A tryptophan, flanked in sequence by a proline and two leucines, stands out in the site this antibody Fv faces on a RING-type domain-containing protein from Caenorhabditis tropicalis.

Target sequence: MSSRDARSSTRRLNALRAQLEEAKMIEEEVMRENRALKDEMVRTAAELERINKKKEALLECPVCMRSFNGADQVPILLKCSHTVCGSCMVELVHMAWTKLEQKTDQVDINCPSCRCKNSNLPHPLNPWLLRKNKDVLEFFRATQ

Starting antibody: VH: QVQLQESGAELVRPGASVKLSCKASGYISTNDWMNWVKQRPGQGLEWIGNIDLYYGKTNYNQKFKDKATLTVDKSSNTAYIQLSSPTSEDSAVYYCTRQYDGLEYWGQGTTLTVSA VL: DIQLTQSPALMSASPGEKVTMTCSASSSVYDIYWYQQKPRSSPKPWIYLTSELASGVPARFSGSGSGTSYSLTISSMEAEDAATYYCQQLTQYPLTFGGGTKLELK

A model of the two together, with the target as the first chain:
């Protein structure tokens, strides 16, 4: 084997090693980018799920899980800004009234979503006298 | 479908107590309220009071507190208004109204005429 | 007590005209309810909760307002719209009605 042939073979081997190192570096970068994209996909999927559950909570009573409407499921706005349907408000007030040692004309209830106290509700409750969540009603009008 | 059925027209002498009725179709629940509304000939609407059909608790317009007595017979789903010592000022159409399923229903009205 | 003042007490409109009537409350209310009454008939629920049309009410009707100032609007008058319209508040006892607006066909 001539010395010229040995030098040519050495240059070829070094070129192949350089190409292999470049390919390894590219592979590592692609693997990092792929992991970053997978992580972003997981975060995006989790955020979409959170948004969808928030949307569903705005459209349904948190007590009975039925959709709000302008009738028996009228969205009642509590002082804590949570919303409960009229039918469930009547039931919550009645249940609180049955637990009183001395029956009075007014009761307190806790918000079923946050436990904030809602005081001095009349028993029996007429839900038509309570404040309505107009944003929920307007949303239903817009989607009909 | 008739949701509220009121009693028929009444002609009474001054001072003769009168009792008008309003029968609700369907069941009574703990959120059912019957309201009574007065309308004199050619005049507007006045709220007399209401009664809870299940518990019998009443709320009165102070103007009518000494004139009207509201009662309910839960077994027949019937609300009543009794007018004491009627005068010509009590001659009117009397409506019952009820919220059911979140909707509001009005009876056909009962005409009361108090003769001279 | 919450007094409701309706204006005008009497108005006329030709077919196709826009009609607006008002209901003014002596103190703030949550919502106003509207009723249509024709002669020899009971009042009919017309608009719930300020702006929610009752079943069967034509889309030419609308309601709006907040606080102490509310209105009912007919975008284009029709002959069958001639009636007396009452507003009502359900915010506090005693429940109260406005004095009515009589709408006549010109």
């Amino acid at each position: 084997m001539s010395s010229r042939d040995a030098r040519s073979s050495t240059r070829r081997l070094n070129a192949l090693r350089a190409q292999l190192e470049e390919a390894k570096m590219i592979e590592e970068e692609v693997m990092r980018e792929n992991r970053a994209l997978k992580d972003e996909m997981v975060r995006t999927a989790a955020e979409l799920e959170r948004i969808n559950k928030k949307k569903e909570a705005l459209l349904e009573c948190p007590v009975c899980m039925r959709s709000f409407n302008g009738a028996d499921q009228v969205p009642i706005l509590l002082k804590c800004s949570h919303t409960v349907c009229g039918s469930c408000m009547v039931e919550l007030v009645h249940m609180a009234w049955t637990k009183l040692e001395q029956k009075t004309d007014q009761v307190d209830i806790n918000c079923p979503s946050c436990r904030c106290k809602n005081s001095n509700l009349p028993h029996p409750l007429n839900p038509w006298l309570l404040r309505k969540n107009k944003d929920v009603l307007e949303f239903f009008r817009a989607t009909q | 479908q008739v949701q509220l059925q009121e009693s028929g027209a009444e002609l009474v002498r001054p001072g003769a107590s009168v009792k008008l009725s309003c029968k609700a179709s369907g069941y009574i629940s703990t959120n059912d309220w019957m309201n009574w509304v007065k309308q004199r000939p050619g005049q507007g609407l006045e709220w007399i009071g209401n009664i809870d059909l299940y518990y019998g608790k009443t709320n009165y317009n102070q103007k009518f507190k000494d004139k009207a007595t509201l009662t309910v017979d839960k077994s027949s789903n019937t609300a009543y208004i009794q007018l004491s010592s009627p005068t010509s000022e009590d001659s009117a159409v009397y409506y019952c109204t009820r919220q059911y399923d979140g909707l509001e229903y009005w009876g056909q009205g009962t005409t009361l005429t108090v003769s001279a | 007590d919450i007094q409701l003042t309706q204006s005008p007490a009497l108005m006329s409109a030709s077919p196709g005209e826009k009609v607006t009537m008002t209901c003014s409350a002596s103190s703030s209310v949550y919502d106003i309810y509207w009723y249509q009454q024709k002669p020899r008939s009971s009042p009919k629920p017309w608009i719930y909760l300020t702006s929610e049309l009752a079943s069967g009410v034509p889309a030419r009707f609308s309601g709006s307002g907040s606080g102490t100032s509310y209105s009912l609007t007919i975008s284009s008058m029709e002959a069958e719209d001639a009636a007396t319209y009452y507003c009502q508040q359900l915010t506090q006892y005693p429940l109260t009605f406005g004095g009515g607006t009589k709408l006549e066909l010109k």

All structures and effects on binding are a prediction model's presumably reasonable guesses, not measurements. Antibody residues carry H: (heavy) or L: (light) and are numbered sequentially along each chain; target residues have no prefix. Each step modifies the baseline, the best design so far.

## Step 1: Aspartate and tyrosine in CDR-H2

Changing H:tyrosine 55 to aspartate, H:lysine 57 to tyrosine, H:glycine 102 to alanine and L:leucine 90 to isoleucine is predicted to impair binding severely. H:Tyr55 originally lies against His94, His123 and Pro124, while H:Lys57 pairs with Asp105. Losing that packing and salt bridge may hurt, but the variant cannot be placed reliably.

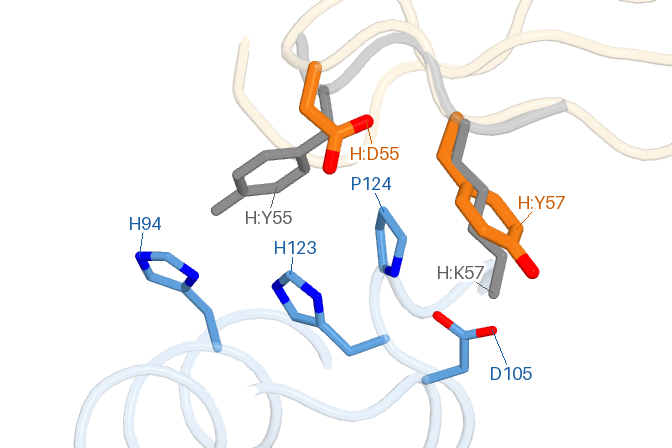
H:tyrosine 55 to aspartate and H:lysine 57 to tyrosine on the earlier pose, with old side chains gray, new ones orange, and target His94, Asp105, His123 and Pro124 blue. In every panel, a dashed line is a polar contact in that particular model; some don't hold up in repeat predictions, and the text doesn't count them.

## Step 2: Leucine near Asp72

The calculation strongly disfavors H:tyrosine 55 to glutamate, H:aspartate 101 to leucine, L:leucine 49 to methionine and L:leucine 95 to glycine. Removing H:Asp101 should ease repulsion from Asp72, but the ring against His94 disappears again. No dependable arrangement emerges to show what matters.

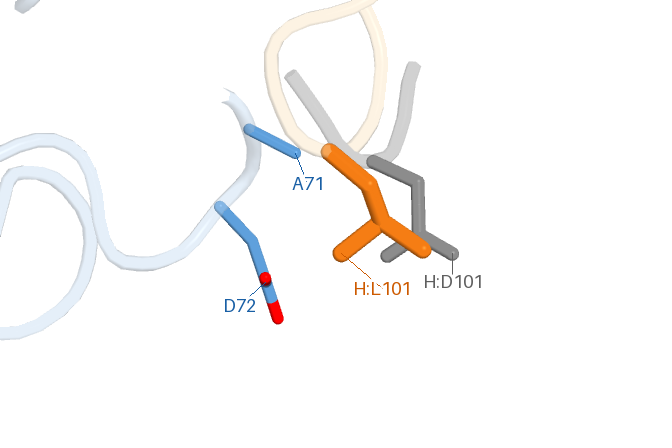
H:aspartate 101 to leucine on the earlier pose, beside Ala71 and Asp72.

## Step 3: Another acid in CDR-H3

With H:tyrosine 55 to glycine, H:glycine 102 to aspartate, L:aspartate 31 to threonine and L:leucine 90 to histidine, the modelled interface deteriorates sharply. The new contacts are uncertain. Plausible costs include losing the tyrosine ring, adding negative charge near Asp72 and breaking L:Asp31's salt bridge with Lys134.

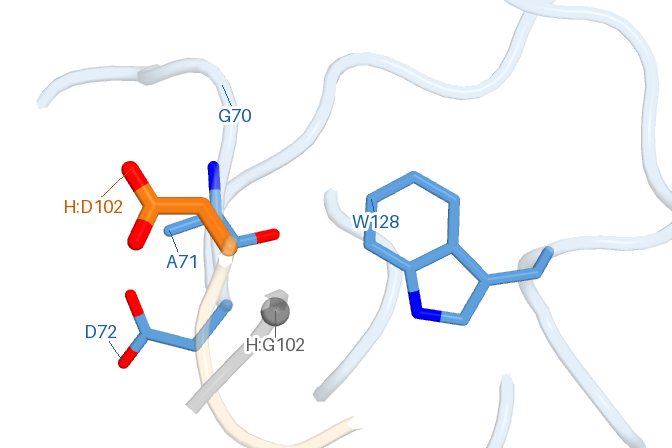
H:glycine 102 to aspartate on the earlier pose, near Gly70, Asp72 and Trp128.

## Step 4: Glutamine in CDR-L2

Changing H:tyrosine 55 to asparagine, H:aspartate 101 to glutamate, H:leucine 103 to proline and L:leucine 49 to glutamine leaves predicted binding about level. The antibody docks differently: L:Gln49 trades leucine's packing against Trp128 and Lys132 for hydrogen bonds to Arg131 and the Leu77 backbone, and H:Glu101 pairs with Arg141. These may offset the lost tyrosine contacts. The starting design remains the baseline.

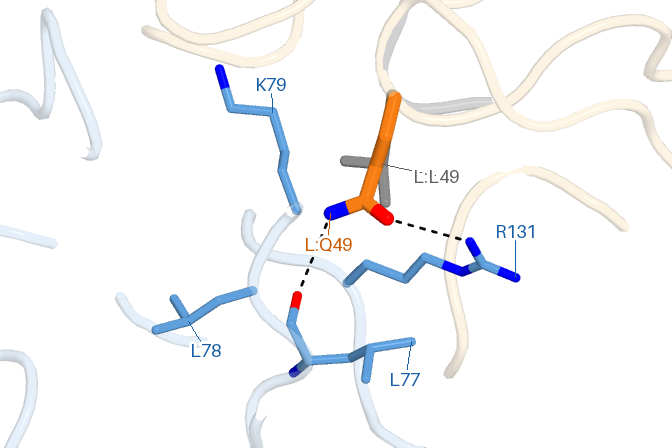
L:leucine 49 to glutamine in the new pose, near Leu77, Lys79 and Arg131.

## Step 5: Rearranging aromatic residues

Together, H:tryptophan 33 to leucine, H:lysine 57 to tyrosine, L:tyrosine 30 to tryptophan and L:threonine 50 to aspartate are heavily disfavored by the calculation. In the baseline, H:Trp33 covers Pro124 and Asn126, and L:Tyr30 meets Leu130 and Arg131. These surfaces may be sensitive to side-chain size, though the variant's placement is unresolved.

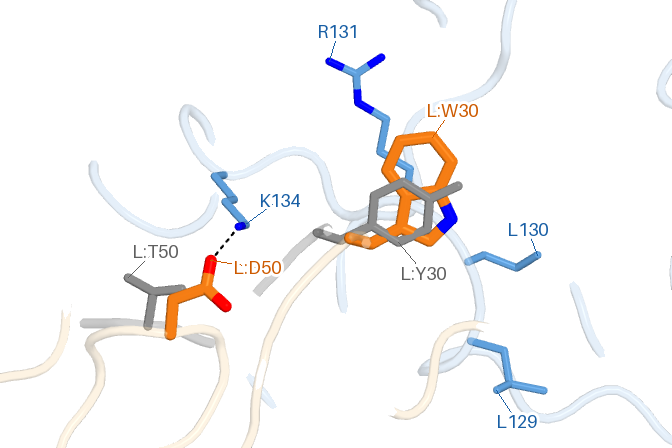
L:tyrosine 30 to tryptophan and L:threonine 50 to aspartate, near Leu130, Arg131 and Lys134.

## Step 6: Removing hydroxyls

Predicted binding falls steeply with H:aspartate 52 to glutamate, H:lysine 57 to asparagine, L:tyrosine 30 to phenylalanine and L:tyrosine 93 to phenylalanine. Phenylalanine preserves the rings facing Leu129 through Arg131, but asparagine cannot reproduce the salt bridge to Asp105, and glutamate might crowd Pro124. Without a trustworthy complex, the cause stays open.

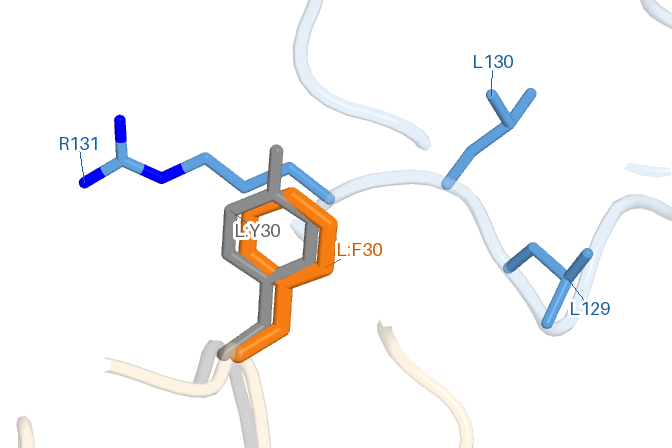
L:tyrosine 30 to phenylalanine on the earlier pose, beside Leu129, Leu130 and Arg131.

## Step 7: Arginine in CDR-L2

Changing H:asparagine 50 to threonine, L:leucine 49 to arginine, L:leucine 90 to tyrosine and L:tyrosine 93 to threonine is predicted to impair binding. In a different pose, L:Arg49 hydrogen-bonds to the Trp128 backbone and L:Tyr90 rests against Trp128 and Leu129. Repulsion between the arginine and Lys132, plus the loss of L:Tyr93 against Leu129, may outweigh those gains.

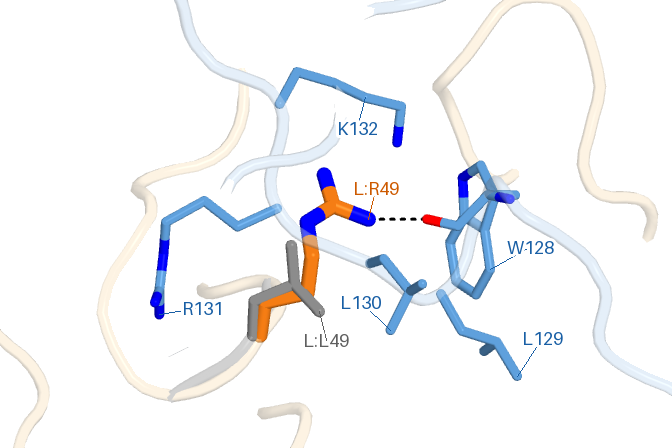
L:leucine 49 to arginine in the new pose, alongside Trp128 through Lys132.

## Step 8: Across the heavy-chain loops

The modelled interface improves with H:threonine 30 to arginine, H:glycine 56 to serine, H:lysine 57 to histidine and H:glycine 102 to leucine. Where threonine only grazed Val90, H:Arg30 lies against it and forms a salt bridge with Glu91. H:Leu102 adds packing that glycine could not, against Gly70, Trp128 and Leu137, and its backbone hydrogen-bonds to Gly70.

H:His57 keeps the Pro124 contact but gives up Asp105, and H:Ser56 has no lasting partner. The pose also shifts, bringing H:Asn31 against Trp128. The new charge pair and hydrophobic packing are plausible contributors, though neither is isolated. All four replacements enter the baseline.

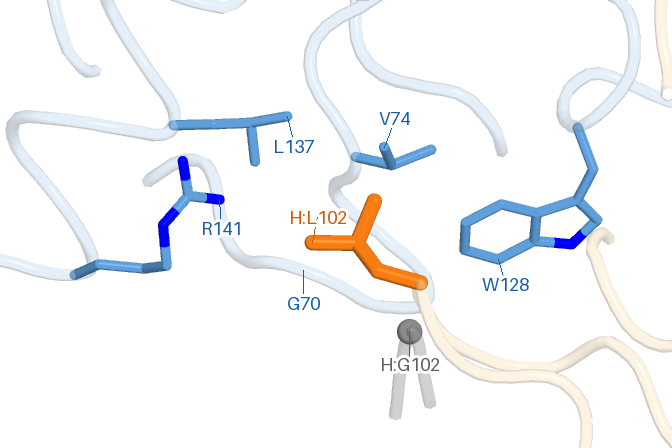
H:glycine 102 to leucine in the new pose, near Gly70, Trp128 and Leu137.

## Step 9: Glycine in CDR-H3

The calculation is roughly indifferent to H:tryptophan 33 to tyrosine, H:leucine 102 to glycine, L:glutamate 52 to phenylalanine and L:leucine 90 to tyrosine. H:Leu102's packing disappears, as do the salt bridges to Arg141 and Glu91. Perhaps in compensation, L:Tyr90 engages Trp128 and Leu129, and L:Phe52 meets Lys134 and Glu138. H:Leu102 thus seems dispensable in this combination, but the baseline stays unchanged.

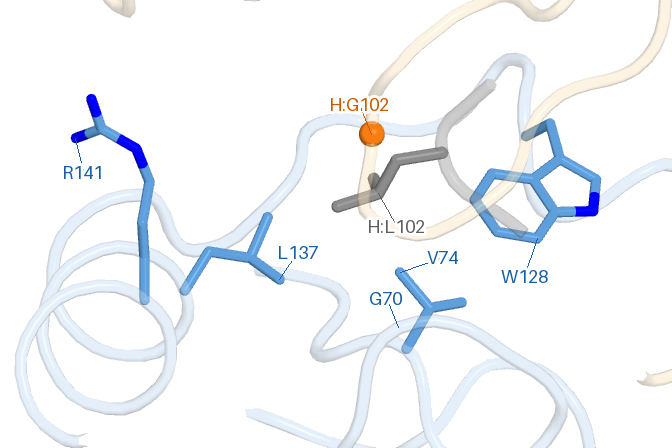
H:leucine 102 to glycine, near Gly70, Trp128 and Leu137.

## Step 10: A ring in CDR-H3

Changing H:serine 29 to asparagine, H:tyrosine 55 to phenylalanine, H:leucine 102 to tyrosine and L:leucine 95 to arginine is predicted to impair binding greatly. Tyrosine may fit poorly in leucine's place by Trp128, and L:Arg95 puts charge where leucine met the nonpolar Leu129. Both ideas are tentative, since the model finds no convincing arrangement.

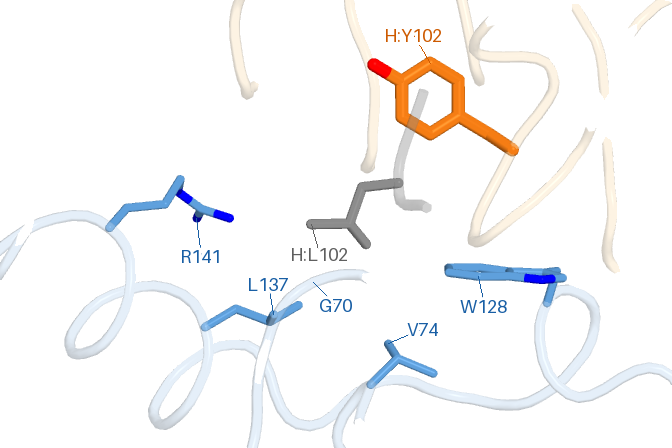
H:leucine 102 to tyrosine on the earlier pose, near Gly70, Trp128 and Leu137.

## Step 11: Rings for polar side chains

The modelled interface deteriorates markedly with H:asparagine 31 to phenylalanine, L:aspartate 31 to tryptophan, L:tyrosine 33 to glycine and L:threonine 91 to leucine. Phenylalanine cannot make H:Asn31's hydrogen bonds to the backbone of Ala71, Asp72 and Ser87, nor can tryptophan form a salt bridge with Lys134. Those losses could explain why the variant has no clear placement.

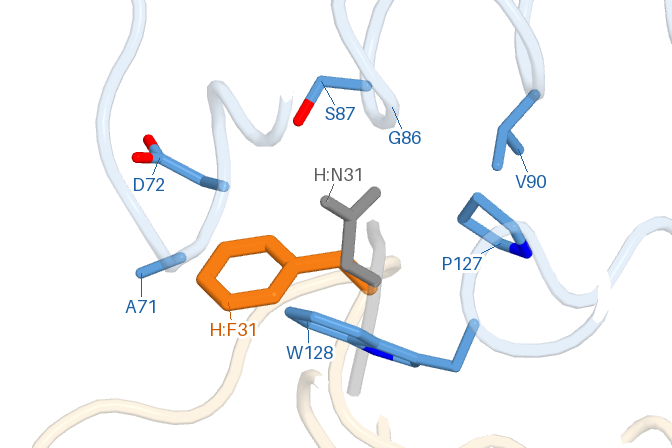
H:asparagine 31 to phenylalanine on the earlier pose, near Ala71, Asp72, Ser87 and Trp128.

## Step 12: Isoleucine beside Trp128

The calculation favors H:isoleucine 28 to threonine, H:aspartate 52 to asparagine, H:tyrosine 100 to arginine and L:leucine 90 to isoleucine. L:Ile90 settles against Trp128, which leucine only brushed, and neutral H:Asn52 reaches Pro124, perhaps more comfortably than a charged aspartate. H:Thr28 and H:Arg100 make little or no contact. Elsewhere, H:Arg30 gains a hydrogen bond to His94, while H:Asn31 leaves Trp128 for Val90.

These replacements join the baseline and share the credit. L:Ile90 also appeared in step 1, so it does not guarantee a gain.

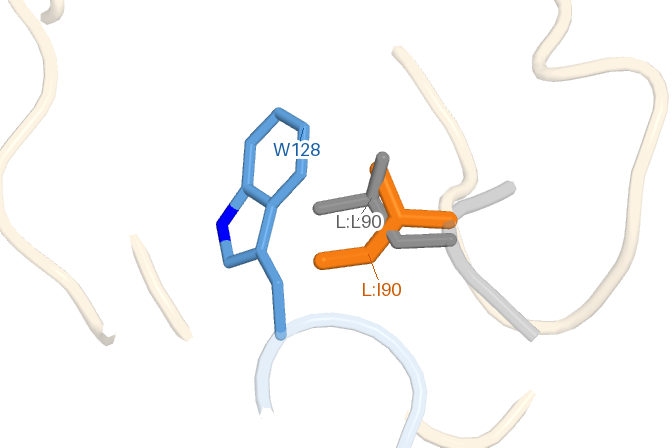
L:leucine 90 to isoleucine beside Trp128.

## Step 13: Two tryptophans

Predicted binding weakens with H:tyrosine 55 to tryptophan, H:histidine 57 to proline, L:tyrosine 30 to phenylalanine and L:leucine 49 to tryptophan. H:Trp55 touches His94 and Pro124 but lacks tyrosine's hydrogen bonds to His94 and His123. L:Trp49 faces Gly70 and Leu137 instead of Lys132. Hydrogen bonds from H:Arg30 to His94 and H:Leu102 to Ala71 also vanish, suggesting that the added bulk does not repay the polar losses.

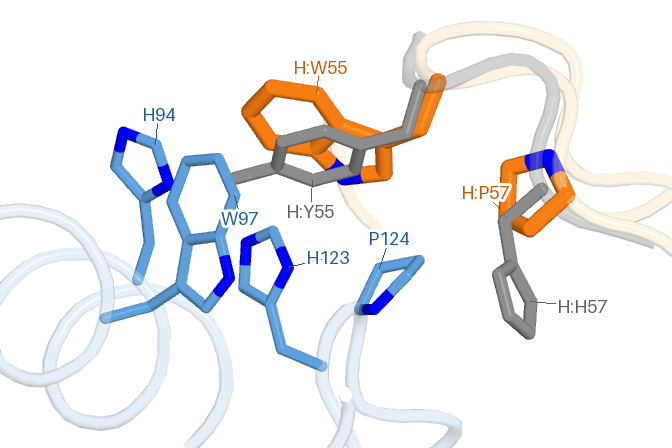
H:tyrosine 55 to tryptophan and H:histidine 57 to proline, near His94, His123 and Pro124.

## Step 14: Phenylalanine by the histidines

Changing H:asparagine 31 to aspartate, H:tyrosine 55 to phenylalanine, L:aspartate 31 to leucine and framework L:tyrosine 48 to isoleucine is strongly disfavored by the calculation. H:Asp31 keeps asparagine's packing. H:Phe55 sits against His94 and His123 with no hydroxyl to hydrogen-bond to them, and L:Leu31 exchanges the Lys134 salt bridge for contact with Lys132. The missing polar interactions are the likeliest explanation.

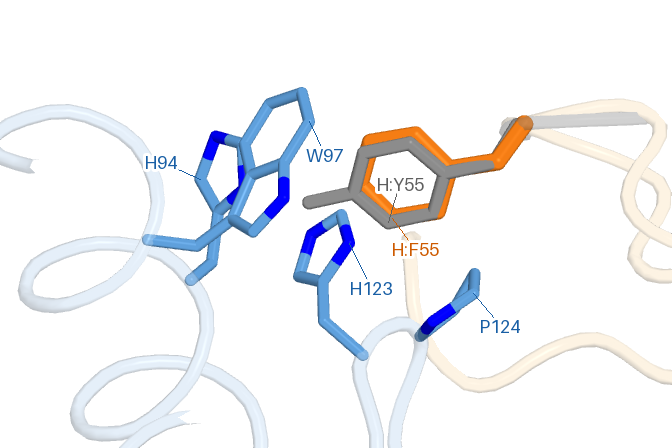
H:tyrosine 55 to phenylalanine, near His94, Trp97, His123 and Pro124.

## Step 15: Around Asn126

With H:tryptophan 33 to glutamine, H:asparagine 50 to phenylalanine, L:tyrosine 48 to phenylalanine and L:leucine 95 to isoleucine, the modelled interface deteriorates badly. H:Gln33 and H:Phe50 both touch Asn126, but tryptophan's cover over Pro124 is gone, as is L:Leu95's packing against Trp128. The pose shifts and H:Arg30 loses His94, so the damage may be spread across the site.

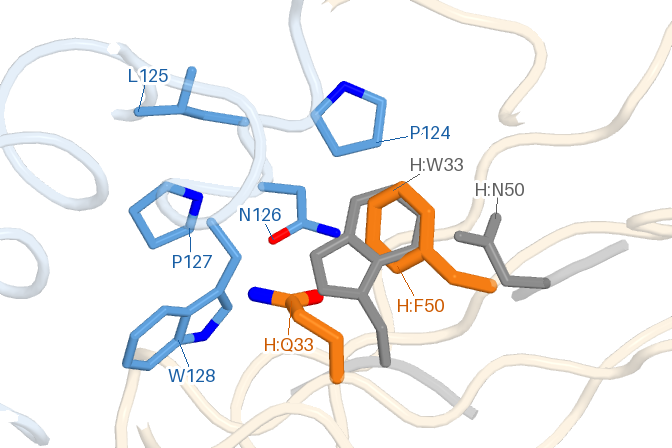
H:tryptophan 33 to glutamine and H:asparagine 50 to phenylalanine, alongside Pro124 through Trp128.

## What the target wants

The best design is that of step 12, which also carries the step 8 replacements. It is predicted to bind far better than the start, with a confidently modelled interface.

Final antibody: VH: QVQLQESGAELVRPGASVKLSCKASGYTSRNDWMNWVKQRPGQGLEWIGNINLYYSHTNYNQKFKDKATLTVDKSSNTAYIQLSSPTSEDSAVYYCTRQRDLLEYWGQGTTLTVSA VL: DIQLTQSPALMSASPGEKVTMTCSASSSVYDIYWYQQKPRSSPKPWIYLTSELASGVPARFSGSGSGTSYSLTISSMEAEDAATYYCQQITQYPLTFGGGTKLELK

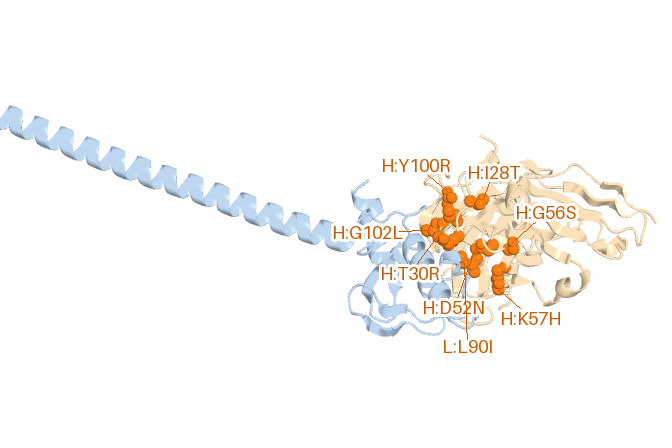
The final complex, with the target pale blue, the antibody pale orange and side chains that differ from the start as orange spheres.

The predictions favor a nonpolar center: L:Ile90 and L:Leu95 against Trp128, L:Tyr93 against Leu129, and H:Leu102 beside Gly70 and Val74. Broad rings extend it, with H:Trp33 over Pro124 and L:Tyr30 along Leu130 and Arg131. Around this packing they favor matched polar partners: H:Tyr55's hydroxyl for His94 and His123, positive H:Arg30 for Glu91, and acidic L:Asp31 and L:Glu52 for Lys134 and Arg141.

They disfavor combinations that remove the L:Asp31 charge, replace L:Leu95 or put a nonaromatic residue in place of H:Trp33. Replacing H:Tyr55 also accompanies a predicted loss, except once when the antibody docks differently. Because every replacement came in a group, these preferences are inferences that single replacements would need to test.